RimM from Pelobacter propionicus is a ribosome maturation factor that helps assemble the small ribosomal subunit. The site addressed here was a partly hydrophobic face formed by its strands, bordered by charged side chains, loops and a short C-terminal helix. A 77-residue minibinder lay against this face, mainly through its fourth helix.

Target sequence: MIDSESLIPVGKLVATHGIRGMLKLHSYSGSVESLCTCDSVILRSRDGALNRFEPKPVLPRPGKFLIGFKGVDHIDQAQTLVGSEICLRRDQLPEPEEDEYYWCDLIGLEVATVEGMALGVLEEIFKAGSSDIYVVRGAGREYLIPAIADVIHSVDLEMGRMLITPLEGLLDL

Starting binder sequence: MKISAQDVLDGVEAMKSMSRAELLAFLAMLVENGFGDRAKRVYAASEDMNAAELRRQIRYVLFAHYYEQMEEEKRNQ

Predicted starting complex, target first:
């Protein structure tokens, strides 16, 4: 049985590639390393249906992420999967350190400054050097928040809130 | 290539008037000037992006480079 609340979307199948069942993958994190080490993934179709697939080992093509699945060997089969999200179970992801958070636990938090200015909702995360950058969107604005100790004041997963201390000029970038 | 916070702001402002072709040229320049692995990945994926998505992703490239630069300078002190 597939428990949809334990599934972490990690990318989307955006188009077929070639005639032998390969698909172009958009990785939400910009990396596919978690997919390379797992023996199964869940594809969530646009109507919400969940199906288990086994990824094939493939060499990355320059400039694109390509993925194939066992039993999906022809373009007609692959076409039915276009638009699906690739999801992993939480236990297929690296276990976080004591003071770290999974990205899926951070996505959706309401973010505000310690002075009470609401910034919006944390919608995306990407890496910059050794730190993550949180993309926070609200009211037609987009803020980029570096996940460093001087900026991240507190994270409350139960309340669904993150408080930040904005450094000079940070919110203008 | 070393940039200031003002350089990030100036780049974001300049991109507002760029066509998709101009955005691709700007991104290529960032790749050539060592704006990191993210610049290279965005460039490689750019054929699937419209102008609005390119502006978004290039802003992230500039922001990431600025913070990576500050992080490196901190280690060298």
């Amino acid at each position: 049985m597939i428990d949809s609340e334990s599934l972490i979307p990690v990318g989307k199948l955006v188009a077929t590639h070639g005639i032998r069942g390969m698909l172009k993958l958009h990785s939400y994190s910009g990396s596919v390393e978690s997919l390379c080490t797992c023996d199964s993934v869940i594809l969530r179709s646009r109507d919400g249906a969940l199906n288990r697939f086994e990824p094939k080992p493939v060499l990355p093509r320059p400039g694109k992420f390509l993925i194939g699945f066992k039993g999906v060997d022809h373009i007609d089969q692959a076409q039915t999967l276009v638009g699906s999200e690739i999801c992993l179970r939480r236990d297929q992801l690296p276990e976080p350190e004591e003071d770290e958070y999974y990205w899926c636990d951070l996505i959706g938090l309401e973010v505000a400054t310690v002075e009470g200015m609401a910034l919006g909702v944390l919608e995306e995360i990407f890496k910059a050097g050794s730190s993550d950058i949180y993309v926070v969107r609200g009211a037609g604005r987009e803020y980029l928040i570096p996940a460093i100790a001087d900026v991240i004041h507190s994270v409350d997963l139960e309340m669904g809130r993150m408080l930040i201390t904005p450094l000079e000029g940070l919110l203008d970038l | 290539m070393k940039i200031s916070a003002q350089d990030v702001l100036d780049g974001v402002e300049a991109m507002k008037s760029m066509s998709r072709a101009e955005l691709l040229a700007f991104l290529a320049m960032l790749v050539e000037n060592g704006f990191g692995d993210r610049a290279k990945r965005v460039y490689a994926a750019s054929e699937d992006m419209n102008a609005a998505e390119l502006r978004r992703q290039i802003r992230y490239v500039l922001f990431a480079h600025y913070y990576e630069q500050m992080e490196e300078e901190k280690r060298n002190q």

All structures and binding effects described here were computed, and none was measured. Each mutant carried substitutions in the binder and was compared with the running best, initially the starting design.

The first mutant changed alanine 64 to methionine in helix 4, where the alanine rested against the target's Ala128. Should this substitution be made, the prediction ran, recognition of the target would deteriorate sharply. No reliable binding pose emerged. The helix probably approached the target too closely here to accommodate a long side chain, and the alanine stayed.

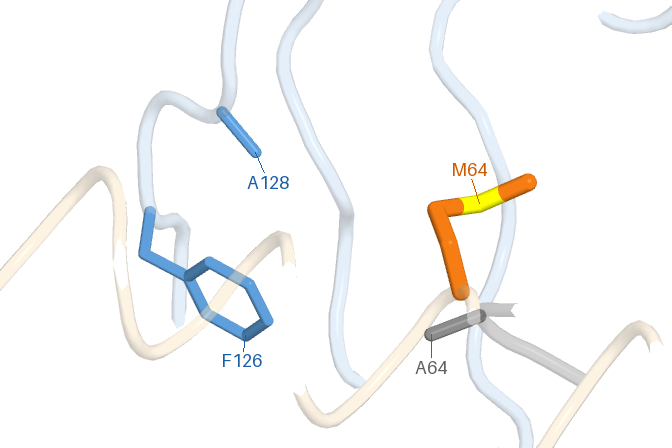
Alanine 64 to methionine near Phe126 and Ala128, with the old side chain in gray, the new one in orange and target residues in blue. The close-ups each come from a single predicted structure, whose polar contacts are dashed; some don't hold up in repeat predictions, and the text doesn't count them.

The next mutant combined arginine 56 to methionine with tyrosine 60 to glutamate, both in helix 4. Arg56 formed a salt bridge with target Glu124, close to the like-charged Arg137. Tyr60 covered target Phe126, Val135, Glu142 and Leu144 and hydrogen-bonded to Arg137 and Glu142. The predicted interface was far worse than that of the running best. The binder could not be placed with confidence, perhaps because it had both lost a salt bridge and brought an acid onto a hydrophobic patch flanked by glutamates.

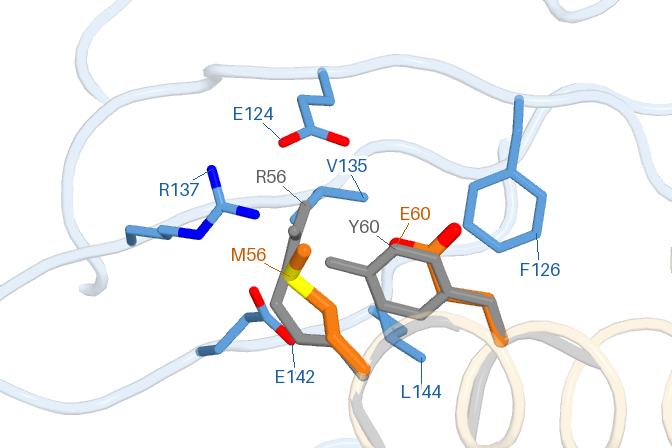
Tyrosine 60 to glutamate and arginine 56 to methionine, laid onto the earlier pose beside target Glu124, Phe126, Arg137 and Glu142.

Glutamate 47 to leucine altered a loop residue that formed a salt bridge with target Lys64. With this substitution, predicted binding held about steady. Leu47 found no lasting contact, suggesting that the bridge had contributed little, as is common for ion pairs exposed to water. The starting design remained the running best.

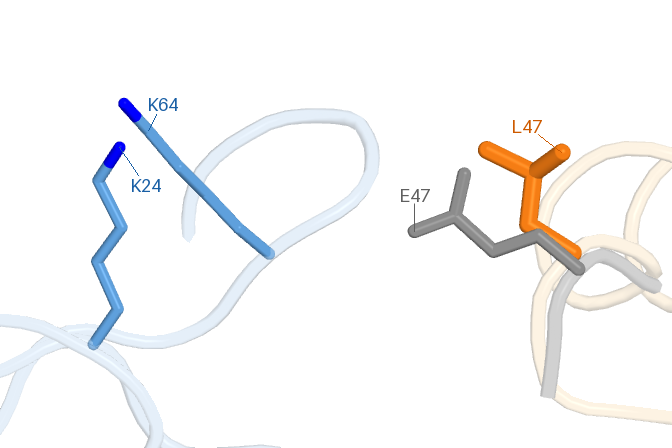
Glutamate 47 to leucine, with target Lys24 and Lys64.

Phenylalanine 63 to valine replaced a helix 4 ring that touched target Ile133, Leu144, Pro146, Leu170 and Leu173. What this did was boost predicted binding, and the mutant became the running best. Val63 reached only Leu144 and Leu173, but binder Tyr67 now met Ile133 and hydrogen-bonded to the Leu144 backbone. Binder Glu68 moved from target Ala128 and Gly129 to the Ser130 backbone, while binder Glu71 lost a hydrogen bond to that serine. The smaller residue may have let the helix settle so that Tyr67 fitted more closely.

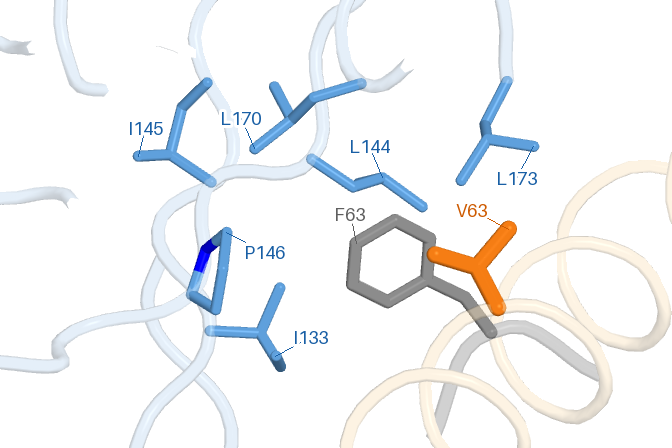
Phenylalanine 63 to valine among target Ile133, Leu144, Pro146, Leu170 and Leu173.

Arginine 59 to tryptophan followed, also in helix 4. The arginine formed a salt bridge with target Glu142, lay against Leu144 and hydrogen-bonded to the backbones of Glu142 and Leu173. With tryptophan, the modelled association seemed to deteriorate. Trp59 touched all three residues and kept the bond to Leu173, but both polar links to Glu142 vanished. The added ring apparently could not make up for them.

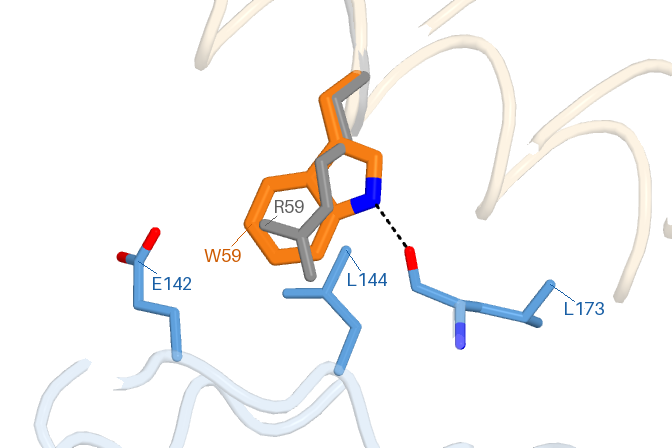
Arginine 59 to tryptophan beside target Glu142, Leu144 and Leu173.

Arginine 38 to tyrosine in helix 3 was paired with tyrosine 66 to leucine in helix 4. The old residues leaned on target Phe126 and Leu173, respectively. Were both substitutions made, recognition was predicted to improve, and both were carried forward alongside Val63. Each new residue kept its predecessor's partner. Binder Arg41 gained a hydrogen bond to the backbone of target Lys127 and binder Tyr67 reached target Leu170, while binder Arg75 lost its bond to target Ser130. Matching ring with ring and leucine with leucine may have improved the fit, but neither substitution was tested alone.

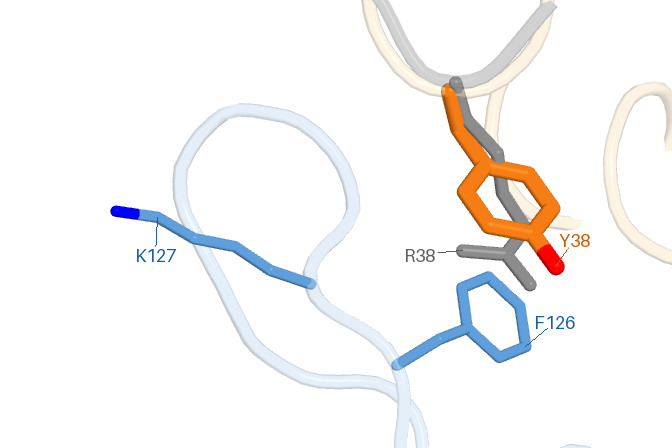
Arginine 38 to tyrosine near target Phe126 and Lys127, with the old binder laid onto the new pose.

Another mutant joined arginine 59 to glutamate with leucine 66 to phenylalanine. Arg59 paired with target Glu142, and both old residues contacted target Leu173. The computed interface was much poorer than that of the running best. Phe66 still touched Leu173, but binder Val8 and Val63 no longer did, and Glu59 placed its negative charge close to Glu142. Turning attraction into repulsion was the likeliest cause, although the phenylalanine may have contributed.

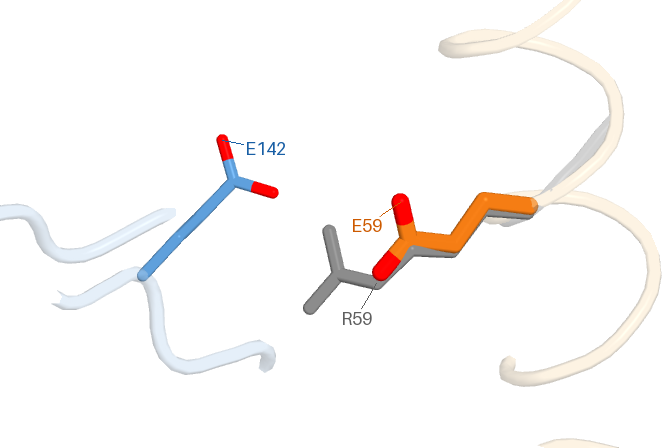
Arginine 59 to glutamate beside target Glu142, with the old binder laid onto the new pose.

Tyrosine 60 to methionine came with lysine 74 to asparagine. Tyr60 sat on the target's strands, and Lys74, near the end of helix 4, formed a salt bridge with target Asp150. With these substitutions, predicted binding weakened. Met60 retained target Phe126, Val135 and Leu144 but made no hydrogen bonds, binder Arg56 came against target Glu142, and Asn74 had no stable partner. The cost could have come from the missing ring, the missing bridge or both.

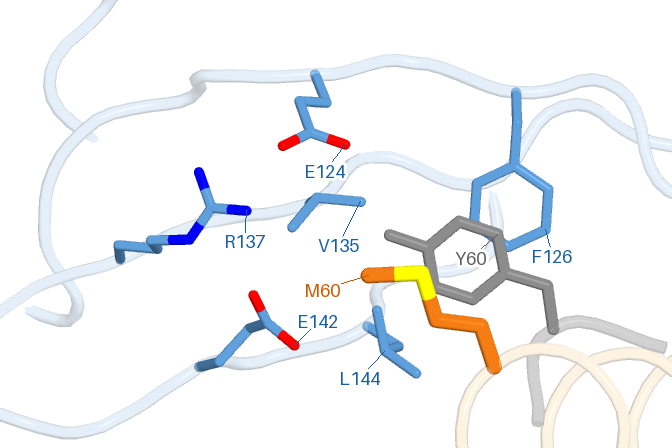
Tyrosine 60 to methionine over target Phe126, Val135, Glu142 and Leu144.

Arginine 56 to asparagine changed the residue that bridged to target Glu124 near Arg137. Its basic effect was to reduce predicted binding. Asn56 only grazed target Glu142, so the long arginine's salt bridge was probably worth more than any relief from repulsion by Arg137.

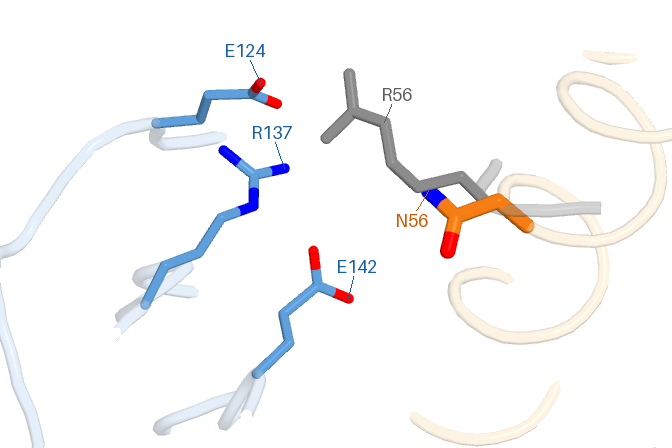
Arginine 56 to asparagine, with target Glu124, Arg137 and Glu142.

Alanine 45 to glycine was combined with tyrosine 60 to arginine. Ala45 in helix 3 just brushed target Gly63, while Tyr60 made its mixed polar and hydrophobic contacts on the strands. With this pair, the modelled association seemed to hold, and the running best was unchanged. Gly45 made no persistent contact. Arg60 lay across target Phe126, Val135 and Leu144 and formed salt bridges with Glu124 and Glu142, which may have offset both the lost ring and the nearby positive charge of Arg137.

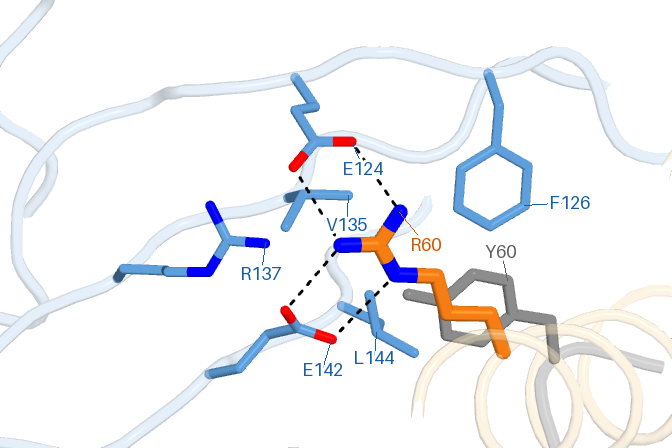
Tyrosine 60 to arginine among target Glu124, Phe126, Arg137 and Glu142.

Alanine 28 to arginine affected a helix 2 position with no regular target contact. Should it be made, recognition was expected to continue essentially unaltered. The arginine found no partner either, presumably because it lay too far from the interface, and it was not kept.

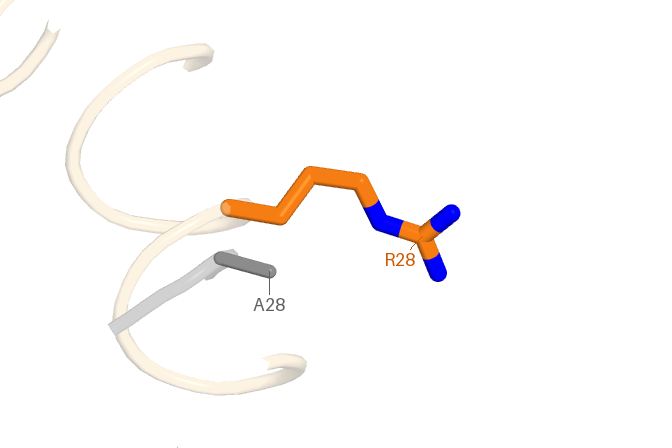
Alanine 28 to arginine, with no target residue close enough to be drawn.

Tyrosine 60 to phenylalanine removed the hydroxyl that bonded to target Arg137 and Glu142. The predicted interface was about equal to that of the running best, which kept its tyrosine. Phe60 still covered target Phe126, Val135, Glu142 and Leu144. This single substitution suggested that the ring's packing mattered more than the hydrogen bonds.

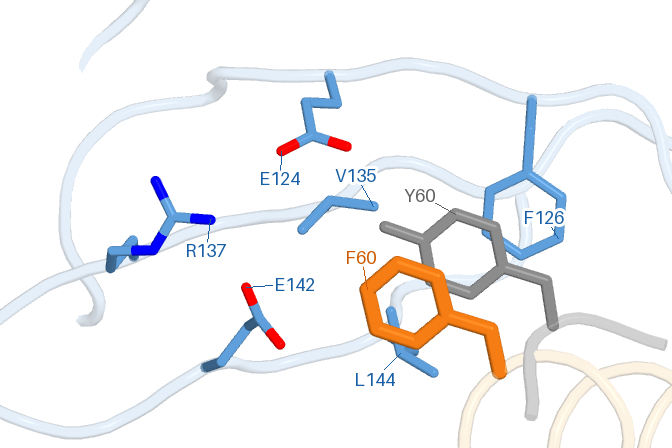
Tyrosine 60 to phenylalanine over target Phe126, Val135, Arg137, Glu142 and Leu144.

Arginine 56 to tyrosine was tried with glutamate 71 to valine. Arg56 paired with target Glu124, and Glu71, further along helix 4, rested on target Ile148. With both substitutions, computed binding weakened. Tyr56 touched target Pro62 and hydrogen-bonded to Arg137 and Glu142, while Val71 stayed on Ile148. As with asparagine at position 56, the lost salt bridge was a plausible cause, though the valine's share was not isolated.

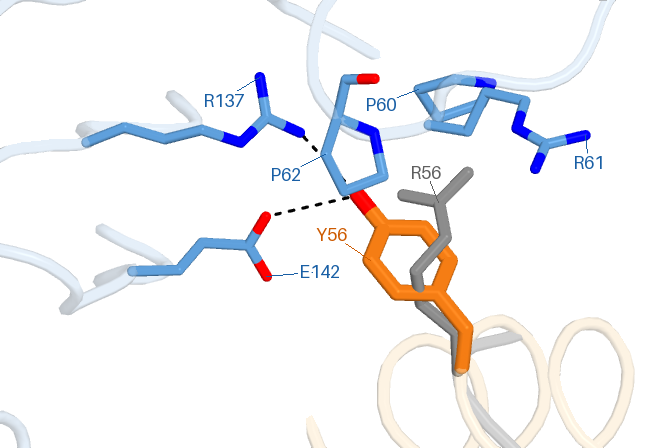
Arginine 56 to tyrosine near target Pro62, Arg137 and Glu142, with the old binder laid onto the new pose.

Tyrosine 60 to serine accompanied glutamate 68 to glutamine. Tyr60 spanned the strand face, and Glu68 in helix 4 hydrogen-bonded to the backbone and side chain of target Ser130. What the pair did was greatly reduce predicted binding. Ser60 reached only target Phe126 and Gln68 scarcely met target Gly129, although binder Arg56 gained contact with target Glu142. Serine was probably too small to cover the hydrophobic patch, and losing the Ser130 bonds may have added to the cost.

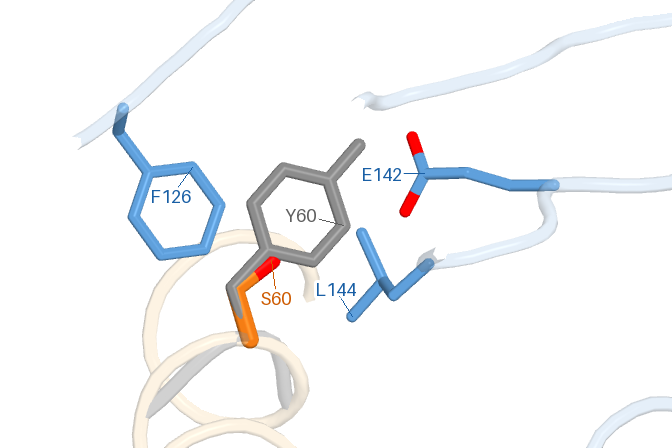
Tyrosine 60 to serine near target Phe126, Glu142 and Leu144, with the old binder laid onto the new pose.

Glutamate 71 to leucine changed the side chain lying against target Ile148. With leucine, the modelled association seemed to stay level, and the substitution was not adopted. Leu71 kept that contact, while binder Glu68 gained target Ala128 and binder Leu9 lost target Leu173. The charge at position 71 appeared dispensable.

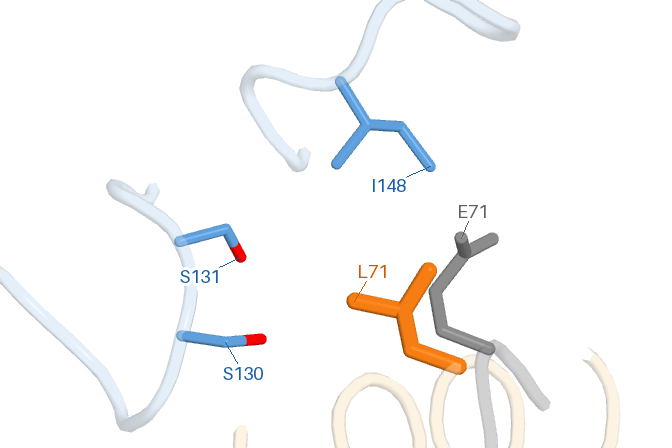
Glutamate 71 to leucine beside target Ser130, Ser131 and Ile148.

Tyrosine 60 to asparagine and glutamate 71 to arginine replaced residues resting on the target's strand face and Ile148, respectively. Were these substitutions made, recognition was predicted to deteriorate severely. Asn60 retained only target Phe126 and Leu144, while Arg71 kept Ile148 and hydrogen-bonded to target Ser130. Binder Arg56 met target Glu142, and binder Val63 lost target Leu173. A short polar residue at position 60 again seemed the main liability, though an effect of Arg71 could not be excluded.

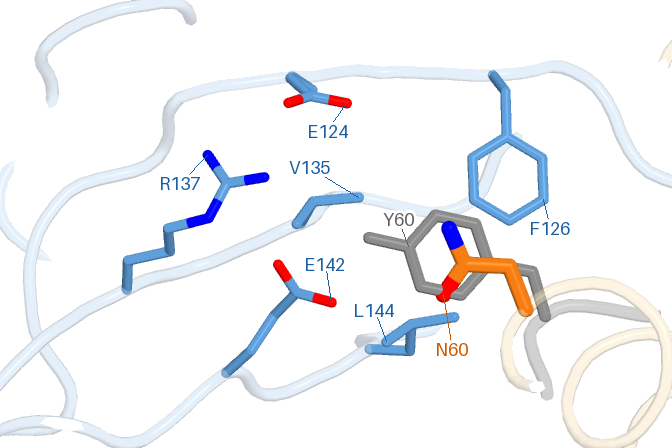
Tyrosine 60 to asparagine over target Phe126, Val135, Glu142 and Leu144.

Arginine 56 to histidine and tyrosine 60 to glutamine altered the partner of target Glu124 and the ring on the adjoining strand face. The computed interface was worse than that of the running best. Both new residues hydrogen-bonded to target Glu142, and Gln60 touched Phe126 and Leu144 but not Val135. Binder Leu9 also lost target Leu173. The neutral polar contacts apparently did not replace the salt bridge and broader packing.

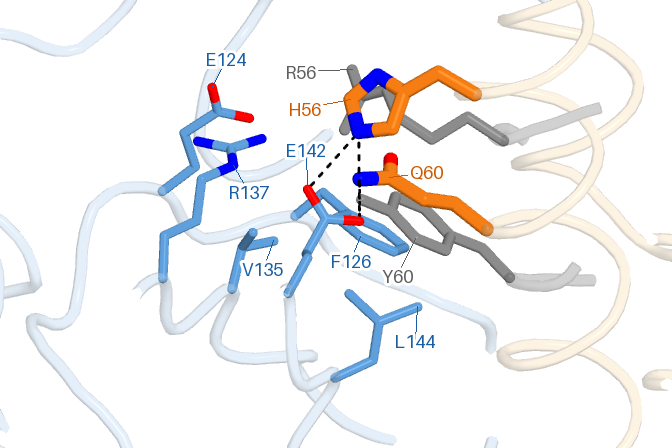
Tyrosine 60 to glutamine and arginine 56 to histidine, with target Glu124, Phe126, Val135, Glu142 and Leu144.

Glutamate 71 to isoleucine put a branched side chain where the glutamate touched target Ile148. With this substitution, predicted binding held about steady. Ile71 made the same contact, so extra hydrophobicity seemed to offer little here, and the glutamate stayed.

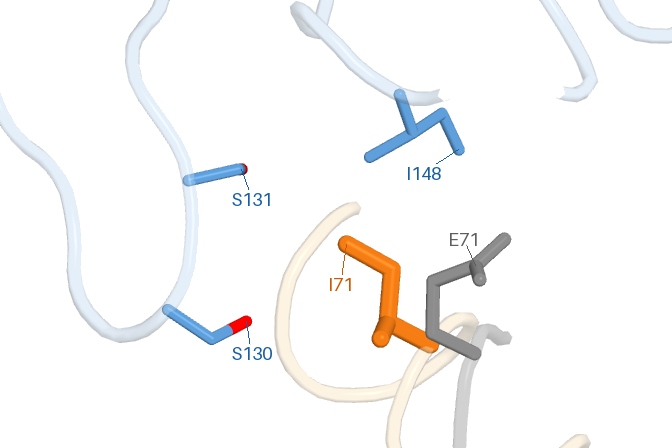
Glutamate 71 to isoleucine beside target Ser130, Ser131 and Ile148.

The best design overall carried phenylalanine 63 to valine, arginine 38 to tyrosine and tyrosine 66 to leucine. It was predicted to bind far better than the starting design, and its interface was modelled with confidence.

Final binder sequence: MKISAQDVLDGVEAMKSMSRAELLAFLAMLVENGFGDYAKRVYAASEDMNAAELRRQIRYVLVAHLYEQMEEEKRNQ

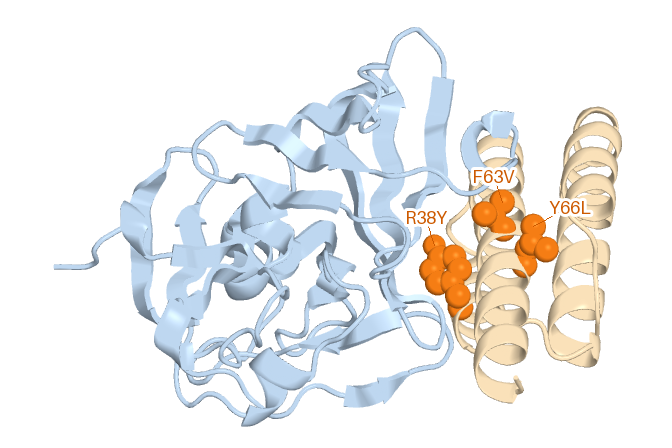
The whole final complex, with the target in pale blue, the binder in pale orange and side chains that differ from the start as orange spheres.

Taken together, the predictions favored a binder whose fourth helix covered the target's hydrophobic face and met its glutamates with arginines, Arg56 for target Glu124 and Arg59 for target Glu142. Position 60 did best with a large side chain spanning target Phe126, Val135 and Leu144 while also reaching Glu142. Tyrosine and phenylalanine served about equally, as did arginine in a double mutant. Valine was preferred to phenylalanine at position 63 and alanine to methionine at 64, with binder Tyr67 lying across target Ile133, Leu144, Pro146, Leu170 and Leu173. Binder Tyr38 and Leu66 were favored as a pair, against target Phe126 and Leu173.

Binder positions 28, 47 and 71 tolerated the single substitutions tried, without predicted gain. The predictions argued against bulk at positions 63 and 64, against replacing Arg56 or Arg59, especially with an acid at 59, and, on the evidence of double mutants, against short polar or acidic residues at position 60.